# Side-chain swaps in an antibody Fv against a Roseovarius DUF6894 family protein

Target, a DUF6894 family protein from Roseovarius: MAHFYFDVNDGRKRSVDDYGVTYNIKDEAKQAAMRELSLIIRDDLPDGERANYVVTVRDETSTPIYVVMAAVMGESLLEYT

Starting Fv (H: heavy, L: light, each numbered sequentially; target residues are unprefixed): VH: QVQLVQSGAEVKKPGSSVKVSCKASGGFTYYLRISWVRQAPGQGLEWMGWIKPSRDKTNYAQKFQGRVIITADESSNTAYMELNSLKSEDTAVYYCAKLSYLPSPDDPGSYGIALDIWGQGTMVTVSS VL: DIVLTQTPLSLPVSLGDQASISCRSSQSLLNSYGDTNLHWYLQKPGQSPKLLIYKVSDRFSGVPDRFSGSGSGTDFTLKISRVEAEDLGVYFCSQVLDLESVTFGAGTKLELK

Here is the predicted structure of the unmutated complex.
């Protein structure tokens, strides 16, 4: 059992996780970071055409142990291409 | 475990304003939305709006648009609800609650969006 | 606006009874992700509401299995298989279709005969 923290940087600012979540092993925390990223995309992207997200997993010593990131870019294809 | 702790009861005169605070003991995570819900004595629950502090985004119920202001201070992990131009019918208990994505046990890619953690409530009495 | 209609508004029971509460929505609660965000809350006297059931049938952490939810589309039901004293209070259904609004039913008071 270990406690992990999930920080989010959305390209505008960094949200630091002071609460954290307990998992049995580190691989569960990595999977959780991937799911968190997909939820961020689901929740935020109706608001814009470009986004960059970085989810950083920290352990109990505040050491980063895993990072997952995504970039999403939309562009209008108006009358012509 | 996240707890939401609200400010104390208030007595206000008609026409004045009230500002209720809600502190999140686990801090403001990226997903956090704080919702405000009120309950008049002996009546049901009425949603007022929410704030997502990470995006500085608010959404207000139509009934309260123009009278309610919901704000947040990330440095103190506190959300605020201010209700203006108070009337006697605004006498109620005001709750903050965390609006969260909750995973489905049988389907990991499926989520509920629900008010899972509630503050203790703040009684606001509006009387002349 | 989505309207949730609960029936009955008052449900007198004896301890050990089975109880059933209905919630009907003015429109389908199925969202574009295939999820139905219909939830049930219990408010005991003098307390804040507590989440019991989310997404129609999923029990929240610590909720006993005597509580079950069912339904689809516009018609939803909460059942209590054997009412205990701690189950007394007011039950609300609630919807969160797409984060644009949250609405509640008027409540059903579960009380002793």
């Amino acid at each position: 059992m270990a406690h992990f923290y999930f920080d989010v940087n959305d390209g505008r600012k960094r949200s630091v996780d002071d609460y954290g979540v307990t998992y049995n092993i580190k691989d569960e925390a990595k999977q959780a970071a991937m799911r968190e990223l997909s939820l961020i995309i689901r929740d935020d992207l109706p608001d814009g055409e470009r986004a960059n997200y970085v989810v950083t997993v920290r352990d109990e010593t505040s050491t980063p142990i895993y990072v997952v990131m995504a970039a999403v870019m939309g562009e209008s294809l108006l009358e012509y291409t | 475990q996240v707890q939401l702790v609200q400010s104390g009861a208030e007595v206000k005169k008609p026409g004045s304003s009230v500002k209720v605070s809600c502190k999140a003991s686990g801090g403001f995570t990226y997903y956090l939305r704080i919702s405000w819900v009120r309950q008049a004595p002996g009546q049901g629950l009425e949603w007022m709006g929410w704030i997502k502090p990470s995006r500085d985004k608010t959404n207000y119920a139509q009934k309260f648009q123009g009278r309610v202001i919901i704000t947040a201070d990330e440095s103190s992990n506190t959300a605020y609800m201010e209700l203006n131009s108070l009337k006697s019918e605004d006498t109620a208990v005001y709750y903050c609650a965390k609006l969260s994505y909750l995973p489905s046990p049988d389907d990991p890619g499926s989520y509920g969006i629900a008010l899972d953690i509630w503050g203790q409530g703040t009684m606001v009495t509006v009387s002349s | 606006d989505i309207v949730l209609t609960q029936t009955p508004l008052s449900l007198p029971v004896s301890l050990g009874d089975q109880a059933s509460i209905s919630c009907r929505s003015s429109q389908s609660l199925l969202n574009s992700y295939g999820d139905t965000n219909l939830h049930w809350y219990l408010q005991k006297p003098g307390q804040s509401p507590k989440l019991l059931i989310y997404k129609v049938s999923d029990r929240f952490s610590g909720v006993p299995d005597r509580f079950s939810g069912s339904g689809s589309g516009t018609d939803f039901t909460l059942k209590i298989s054997r009412v205990e004293a701690e189950d007394l209070g007011v039950y609300f259904c609630s919807q969160v279709l797409d984060l644009e609004s949250v609405t509640f039913g008027a409540g059903t008071k579960l009380e002793l005969k």

All structures and outcomes here were predicted by computation, not measured.

## Design 1: H:Y30F/H:R33G

In CDR-H1, H:Tyr30 packed against Val8, Asp10, Ser15, Ile40 and Asp44, hydrogen-bonding to both aspartates, while H:Arg33 paired with Asp43. Our model suggested that the swaps severely hindered recognition. No reliable complex emerged, perhaps because the hydroxyl and positive charge serving this acidic patch were both gone.

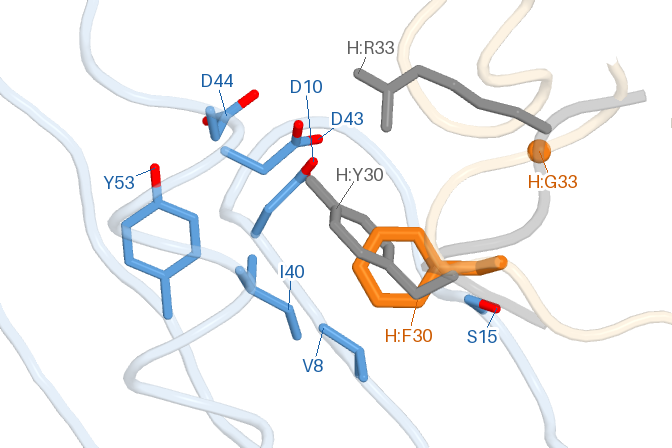
H:Y30F/H:R33G near Asp10, Asp43 and Asp44, with old side chains gray, new ones orange and target residues blue. Only one of the repeated predictions is pictured each time, with dashes for its possible hydrogen bonds; the text counts only contacts that most of the models share.

## Design 2: H:Y101Q/L:N31F

H:Tyr101 (CDR-H3) lay against Leu39 and hydrogen-bonded to Asp43; L:Asn31 (CDR-L1) grazed Arg42. The modelled variant was seemingly a much weaker binder and could not be placed with confidence. Glutamine may have been a poor substitute for a ring covering Leu39.

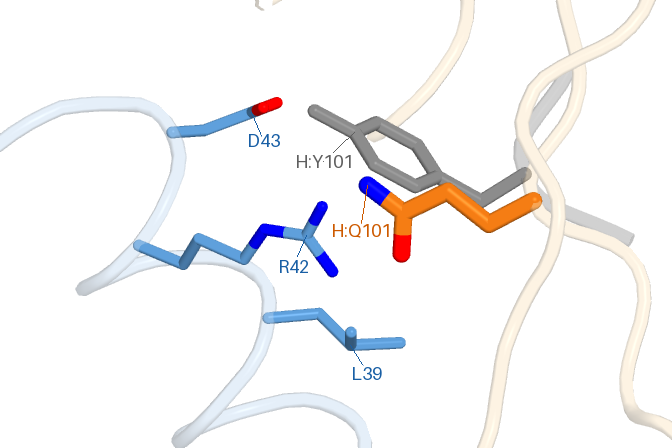
H:Y101Q with Leu39, Arg42 and Asp43.

## Design 3: H:G26N/L:Y33S

H:Gly26 (CDR-H1) brushed Asp18 and Tyr19, and L:Tyr33 (CDR-L1) rested on Arg42. Predicted affinity decreased relative to the parent sequence. H:Asn26 reached Tyr19, but H:Val2 lost it, and the short L:Ser33 scarcely met Arg42. Uncovering that arginine plausibly contributed.

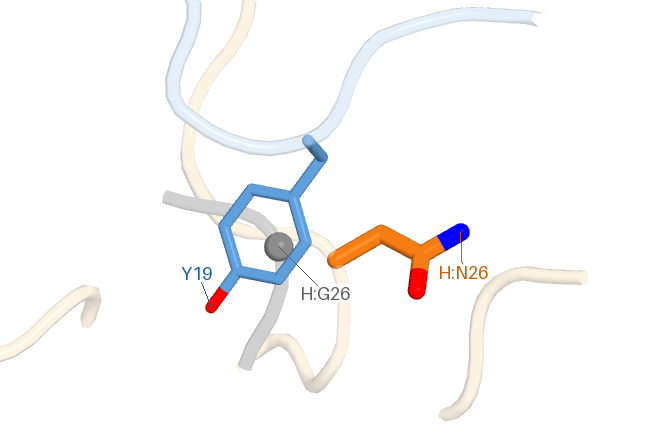
H:G26N beside Tyr19.

## Design 4: H:S54D/L:D35K

The backbone of H:Ser54 (CDR-H2) hydrogen-bonded to Arg12 and Lys13, and L:Asp35 (CDR-L1) formed a salt bridge with Arg42. The predicted hold on the target became far looser. No pose was dependable; the light-chain charge reversal may have repelled Arg42.

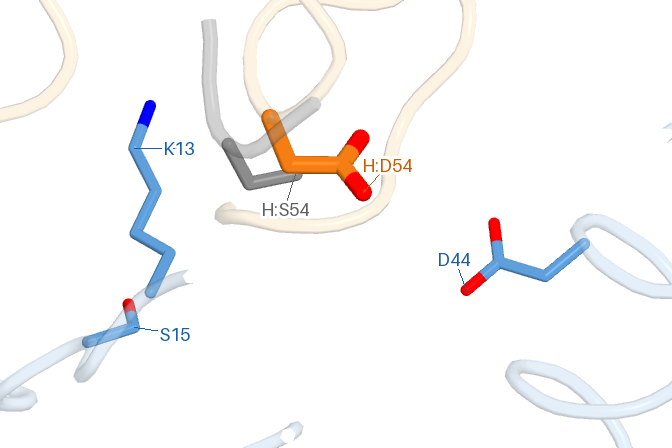
H:S54D with Lys13, Ser15 and Asp44.

## Design 5: H:S54G/H:Y101K

These swaps replaced H:Ser54, by the Arg12–Lys13 loop, and H:Tyr101, on Leu39 and Asp43. The model suggested that recognition was greatly impaired, and left the binding mode unresolved. Lysine could in principle pair with Asp43, but probably could not replace the ring's packing.

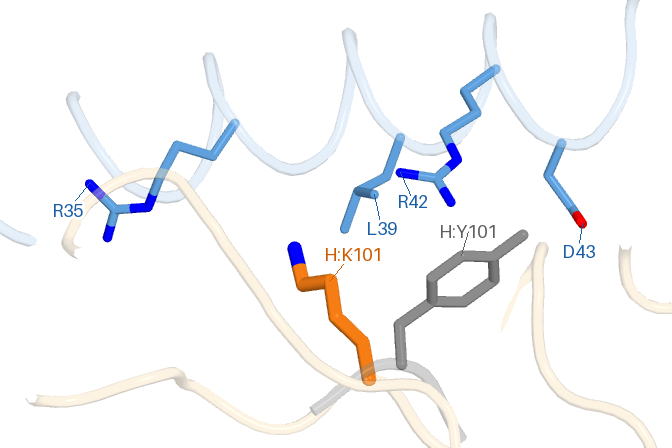
H:Y101K overlaid on the parent pose, with Arg35, Leu39, Arg42 and Asp43.

## Design 6: H:Y30M/H:R33K/L:D35N

H:Tyr30 bonded to Asp10 and Asp44, H:Arg33 to Asp43, and L:Asp35 to Arg42. Modelled with the target, the variant appeared a far weaker binder, without a trustworthy pose. Though mild individually, the swaps removed a hydroxyl, a guanidinium and a negative charge, possibly disrupting three polar anchors together.

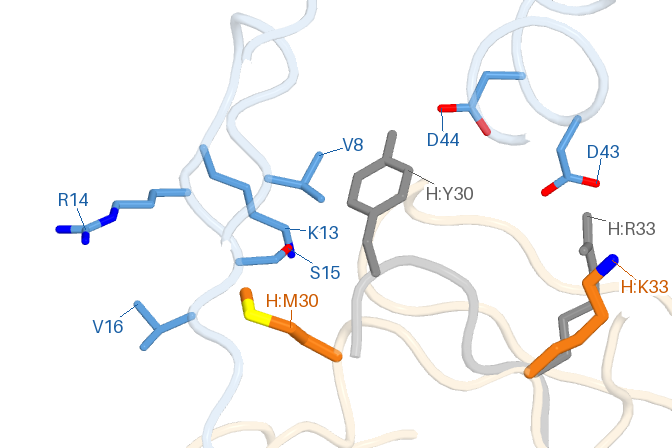
H:Y30M/H:R33K overlaid on the parent pose, near Val8, Ser15, Asp43 and Asp44.

## Design 7: H:F28Y/H:S54K/H:Y111L

H:Phe28 (CDR-H1) skimmed Val16, H:Ser54 bonded to Arg12 and Lys13, and H:Tyr111 (CDR-H3) covered Leu39. Computed affinity fell below that of the parent sequence. H:Tyr28 met Phe6 and Asp17, H:Lys54 kept only the Lys13 bond, and H:Leu111 lay on Arg42 instead. These gains apparently did not offset the losses, which included H:Pro53's backbone bond to Lys13.

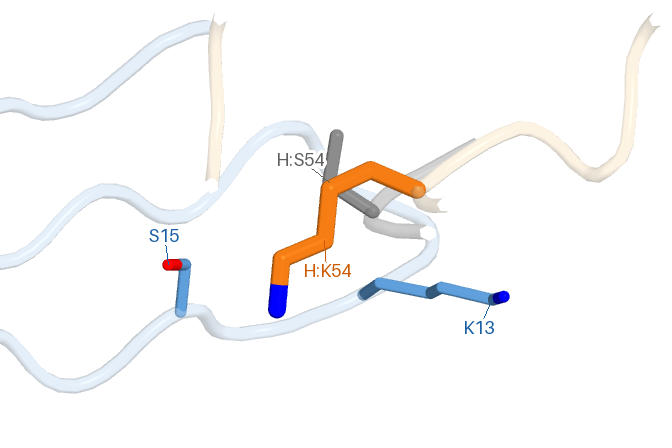
H:S54K with Lys13 and Ser15.

## Design 8: H:Y30K/H:P53W/H:S54Y

H:Tyr30 sat between Val8 and Ile40, while the backbones of H:Pro53 and H:Ser54 bonded to Lys13. The expected effect was a looser hold. The pose shifted: H:Lys30 only grazed Ser15, H:Trp53 found no stable partner, and H:Tyr54 retained the Lys13 bond. H:Phe28 gained Phe6 and Glu36, but H:Tyr31 stopped packing on Glu36 and Leu39, suggesting that CDR-H1 had been unseated.

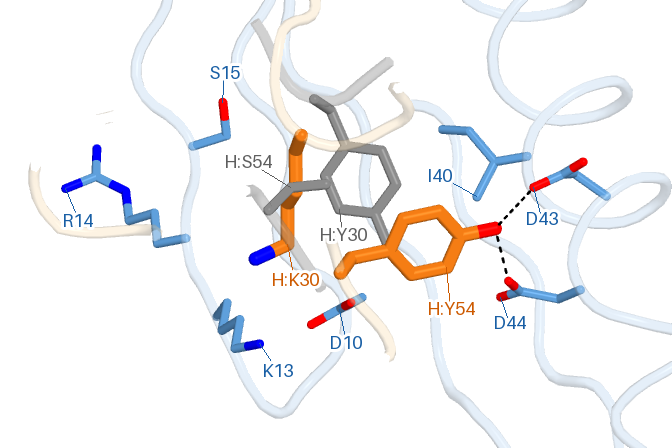
H:Y30K/H:S54Y near Asp10, Lys13, Ser15 and Ile40.

## Design 9: H:G26Y/H:G109Y

H:Gly26 lay just within reach of Asp18 and Tyr19; H:Gly109 (CDR-H3) had no consistent contact. Our model suggested that the swaps enhanced recognition, and this became the parent sequence. H:Tyr26 packed against Asp18 and Tyr19, and H:Tyr109 against Arg35. The H:Gly27 backbone also bonded to Asp18, and H:Pro108 met Arg35. The rings probably extended the interface without sacrificing existing side chains, though their separate contributions were unknown.

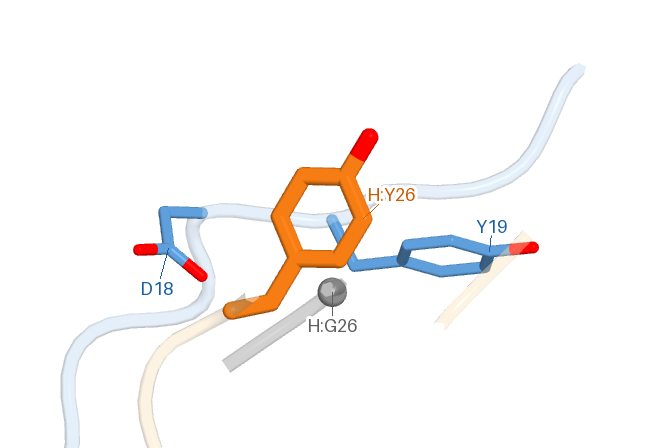
H:G26Y with Asp18 and Tyr19.

## Design 10: H:T29D/H:Y30E/H:S54W

H:Thr29 (CDR-H1) brushed Asp17, H:Tyr30 bonded to Asp10 and Asp44, and H:Ser54 adjoined Lys13. The modelled variant was seemingly a weaker binder. H:Trp54 lay along Lys13–Ser15 and bonded to Asp10, but H:Asp29 made no lasting contact, and both new Asp18 contacts vanished. H:Glu30 kept Val8 and Ile40 yet approached Glu36, making charge repulsion a likely contributor.

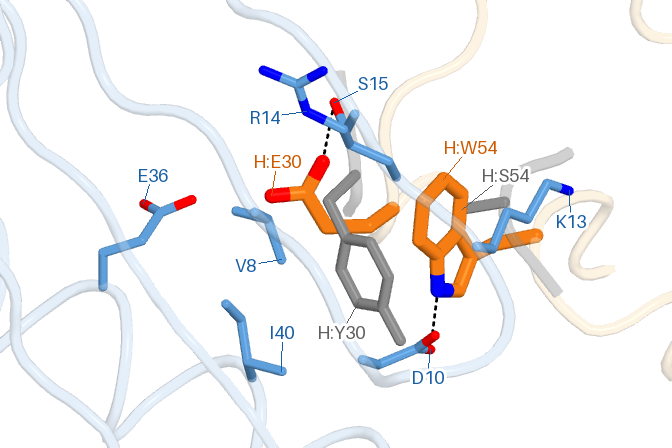
H:Y30E/H:S54W near Val8, Asp10, Lys13, Glu36 and Ile40.

## Design 11: H:G27R/H:R33S/H:Y109I

H:Gly27 bonded through its backbone to Asp18, H:Arg33 paired with Asp43, and H:Tyr109 leaned on Arg35. Predicted affinity dropped sharply relative to the parent sequence, and no credible pose was found. Losing the Asp43 salt bridge was one possible cause, as in design 1.

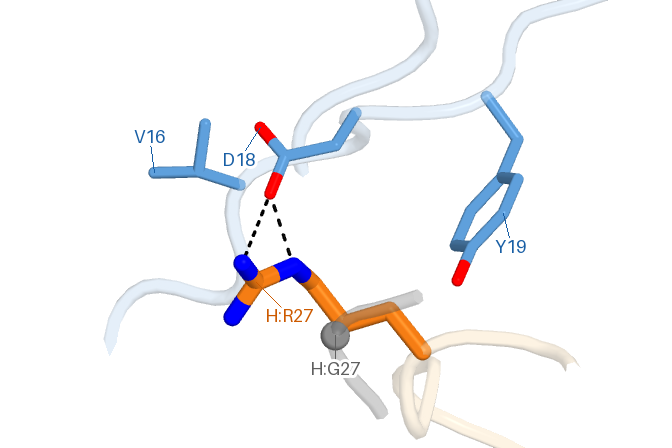
H:G27R with Val16, Asp18 and Tyr19.

## Design 12: H:T29H/H:Y31W/L:D35E

H:Thr29 grazed Asp17, H:Tyr31 (CDR-H1) packed against and hydrogen-bonded to Glu36, and L:Asp35 paired with Arg42. The computed hold became tighter, making this the new parent sequence. H:His29 lightly touched Asp17 and Glu36, L:Glu35 preserved the salt bridge, and H:Trp31 kept a Glu36 bond while packing on Leu39. Covering that leucine with polar pairings intact may have helped.

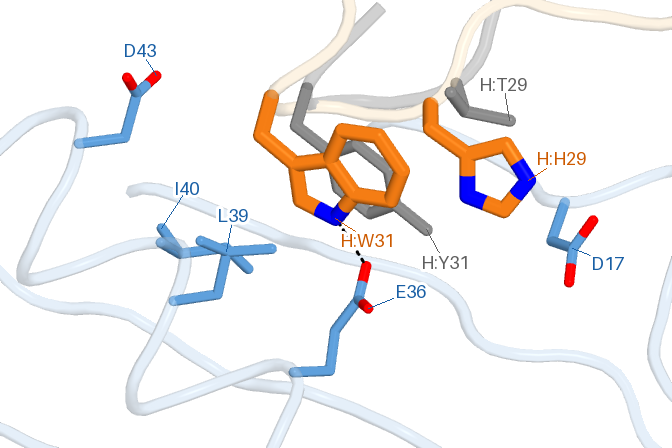
H:T29H/H:Y31W with Asp17, Glu36, Leu39 and Ile40.

## Design 13: H:K52A/H:Y109F/H:Y111D

H:Lys52 (CDR-H2) bridged Asp43 and Asp44, H:Tyr109 rested on Arg35 and Ser38, and H:Tyr111 on Leu39. The model suggested that the swaps hindered recognition. H:Ala52 and H:Phe109 made no persistent contacts, and H:Tyr30 lost its Asp44 bond. H:Asp111 stayed on Leu39 and paired with Arg35, and H:Arg33 picked up Asp44, but these gains apparently could not compensate.

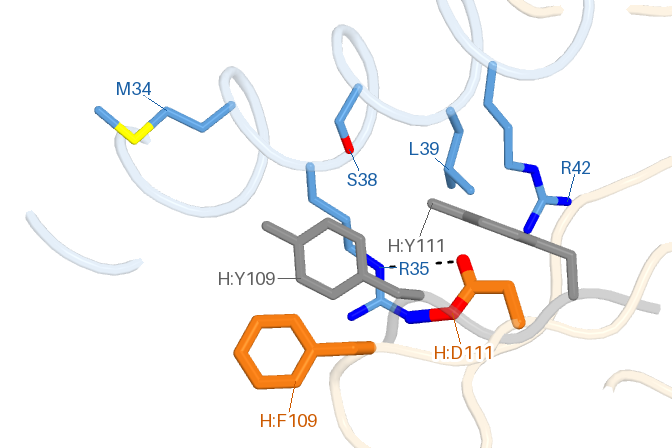
H:Y109F/H:Y111D with Arg35, Ser38 and Leu39.

## Design 14: H:R33G/H:Y101F

H:Arg33 and H:Tyr101 both bonded to Asp43, the tyrosine also covering Leu39. In modelling, the variant seemed a much weaker binder, with no well-defined pose. Although a ring remained, neither new residue could offer Asp43 a side-chain hydrogen bond, which likely mattered.

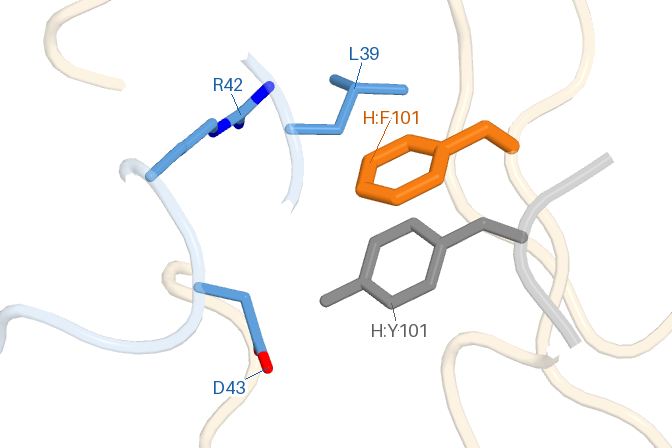
H:Y101F with Leu39, Arg42 and Asp43.

## Design 15: H:W31L/H:I113L

H:Trp31 bonded to Glu36 and packed on Leu39; H:Ile113 (CDR-H3) skimmed Arg42. Predicted affinity increased, and the variant became the parent sequence. H:Leu31 nestled against Leu39, Ile40 and Asp43, the H:Phe28 backbone gained a bond to Ser15, and H:Leu113 had no stable contact. A compact hydrophobic residue may have fitted this helix face better, although the two swaps were not separated.

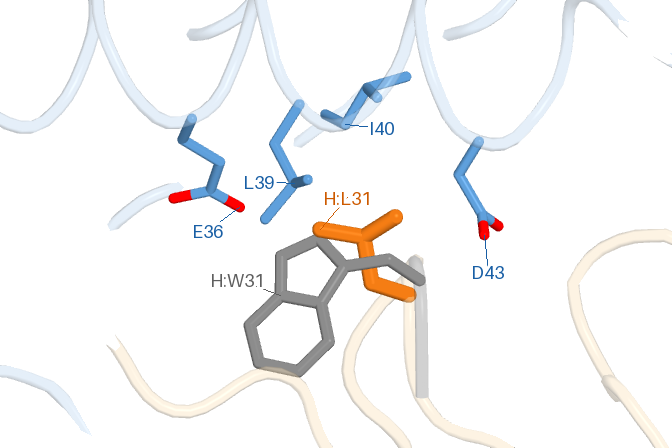
H:W31L with Glu36, Leu39, Ile40 and Asp43.

## Design 16: H:Y30K/H:L31V

H:Tyr30 packed on Val8 and Ile40 and bonded to Asp10, Ser15 and Asp44; H:Leu31 touched Leu39, Ile40 and Asp43. The modelled hold became much looser. H:Val31 kept the same partners. H:Lys30 still touched Val8 and Ile40 and paired with Asp10, but lost Ser15 and Asp44, while backbone bonds from H:Phe28 and H:Pro53 disappeared. The missing tyrosine was therefore the likelier cause.

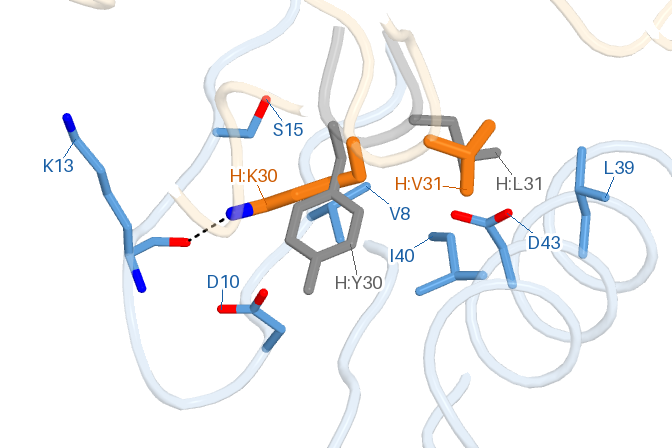
H:Y30K/H:L31V near Val8, Asp10, Leu39 and Ile40.

## Final sequence and target preferences

Design 15 was the best overall, carrying H:G26Y/H:T29H/H:Y31L/H:G109Y/H:I113L/L:D35E. Its interface was confidently modelled, and it was predicted to bind far better than the starting Fv.

Final Fv: VH: QVQLVQSGAEVKKPGSSVKVSCKASYGFHYLLRISWVRQAPGQGLEWMGWIKPSRDKTNYAQKFQGRVIITADESSNTAYMELNSLKSEDTAVYYCAKLSYLPSPDDPYSYGLALDIWGQGTMVTVSS VL: DIVLTQTPLSLPVSLGDQASISCRSSQSLLNSYGETNLHWYLQKPGQSPKLLIYKVSDRFSGVPDRFSGSGSGTDFTLKISRVEAEDLGVYFCSQVLDLESVTFGAGTKLELK

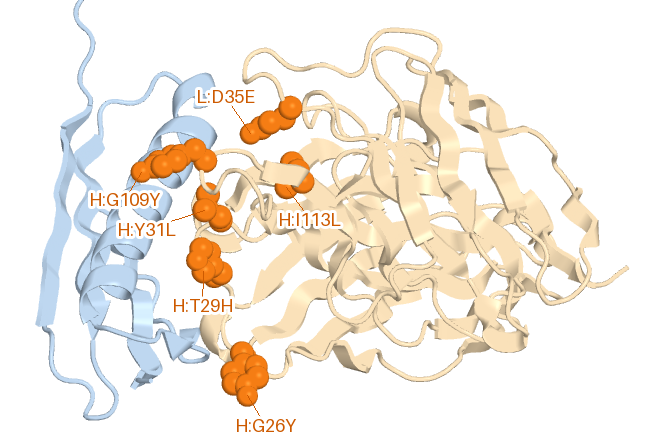
The final complex, with the target pale blue, the binder pale orange and side chains differing from the start as orange spheres.

The predictions favored a core of tyrosines that both packed and hydrogen-bonded: H:Tyr30 between Val8, Ile40, Asp10 and Asp44, and H:Tyr101 on Leu39 and Asp43. Beside them, hydrophobic H:Leu31 and H:Tyr111 covered the Leu39–Ile40 helix face. The acidic run of Asp43, Asp44, Asp47 and Glu49 was matched by basic H:Arg33, H:Lys52, H:Arg55 and H:Lys57. Arg42 was best served by an acid at L:35 and the ring of L:Tyr33, and Lys13 by H:Glu74. At the edges, the favored designs placed tyrosines at H:26, on Asp18 and Tyr19, and at H:109, on Arg35.

The predictions disfavored every design that replaced H:Tyr30, H:Arg33, H:Ser54 or H:Tyr101, removed the acid at L:35, or added acids near Glu36. Because swaps always came in groups, these position-level preferences remained inferences.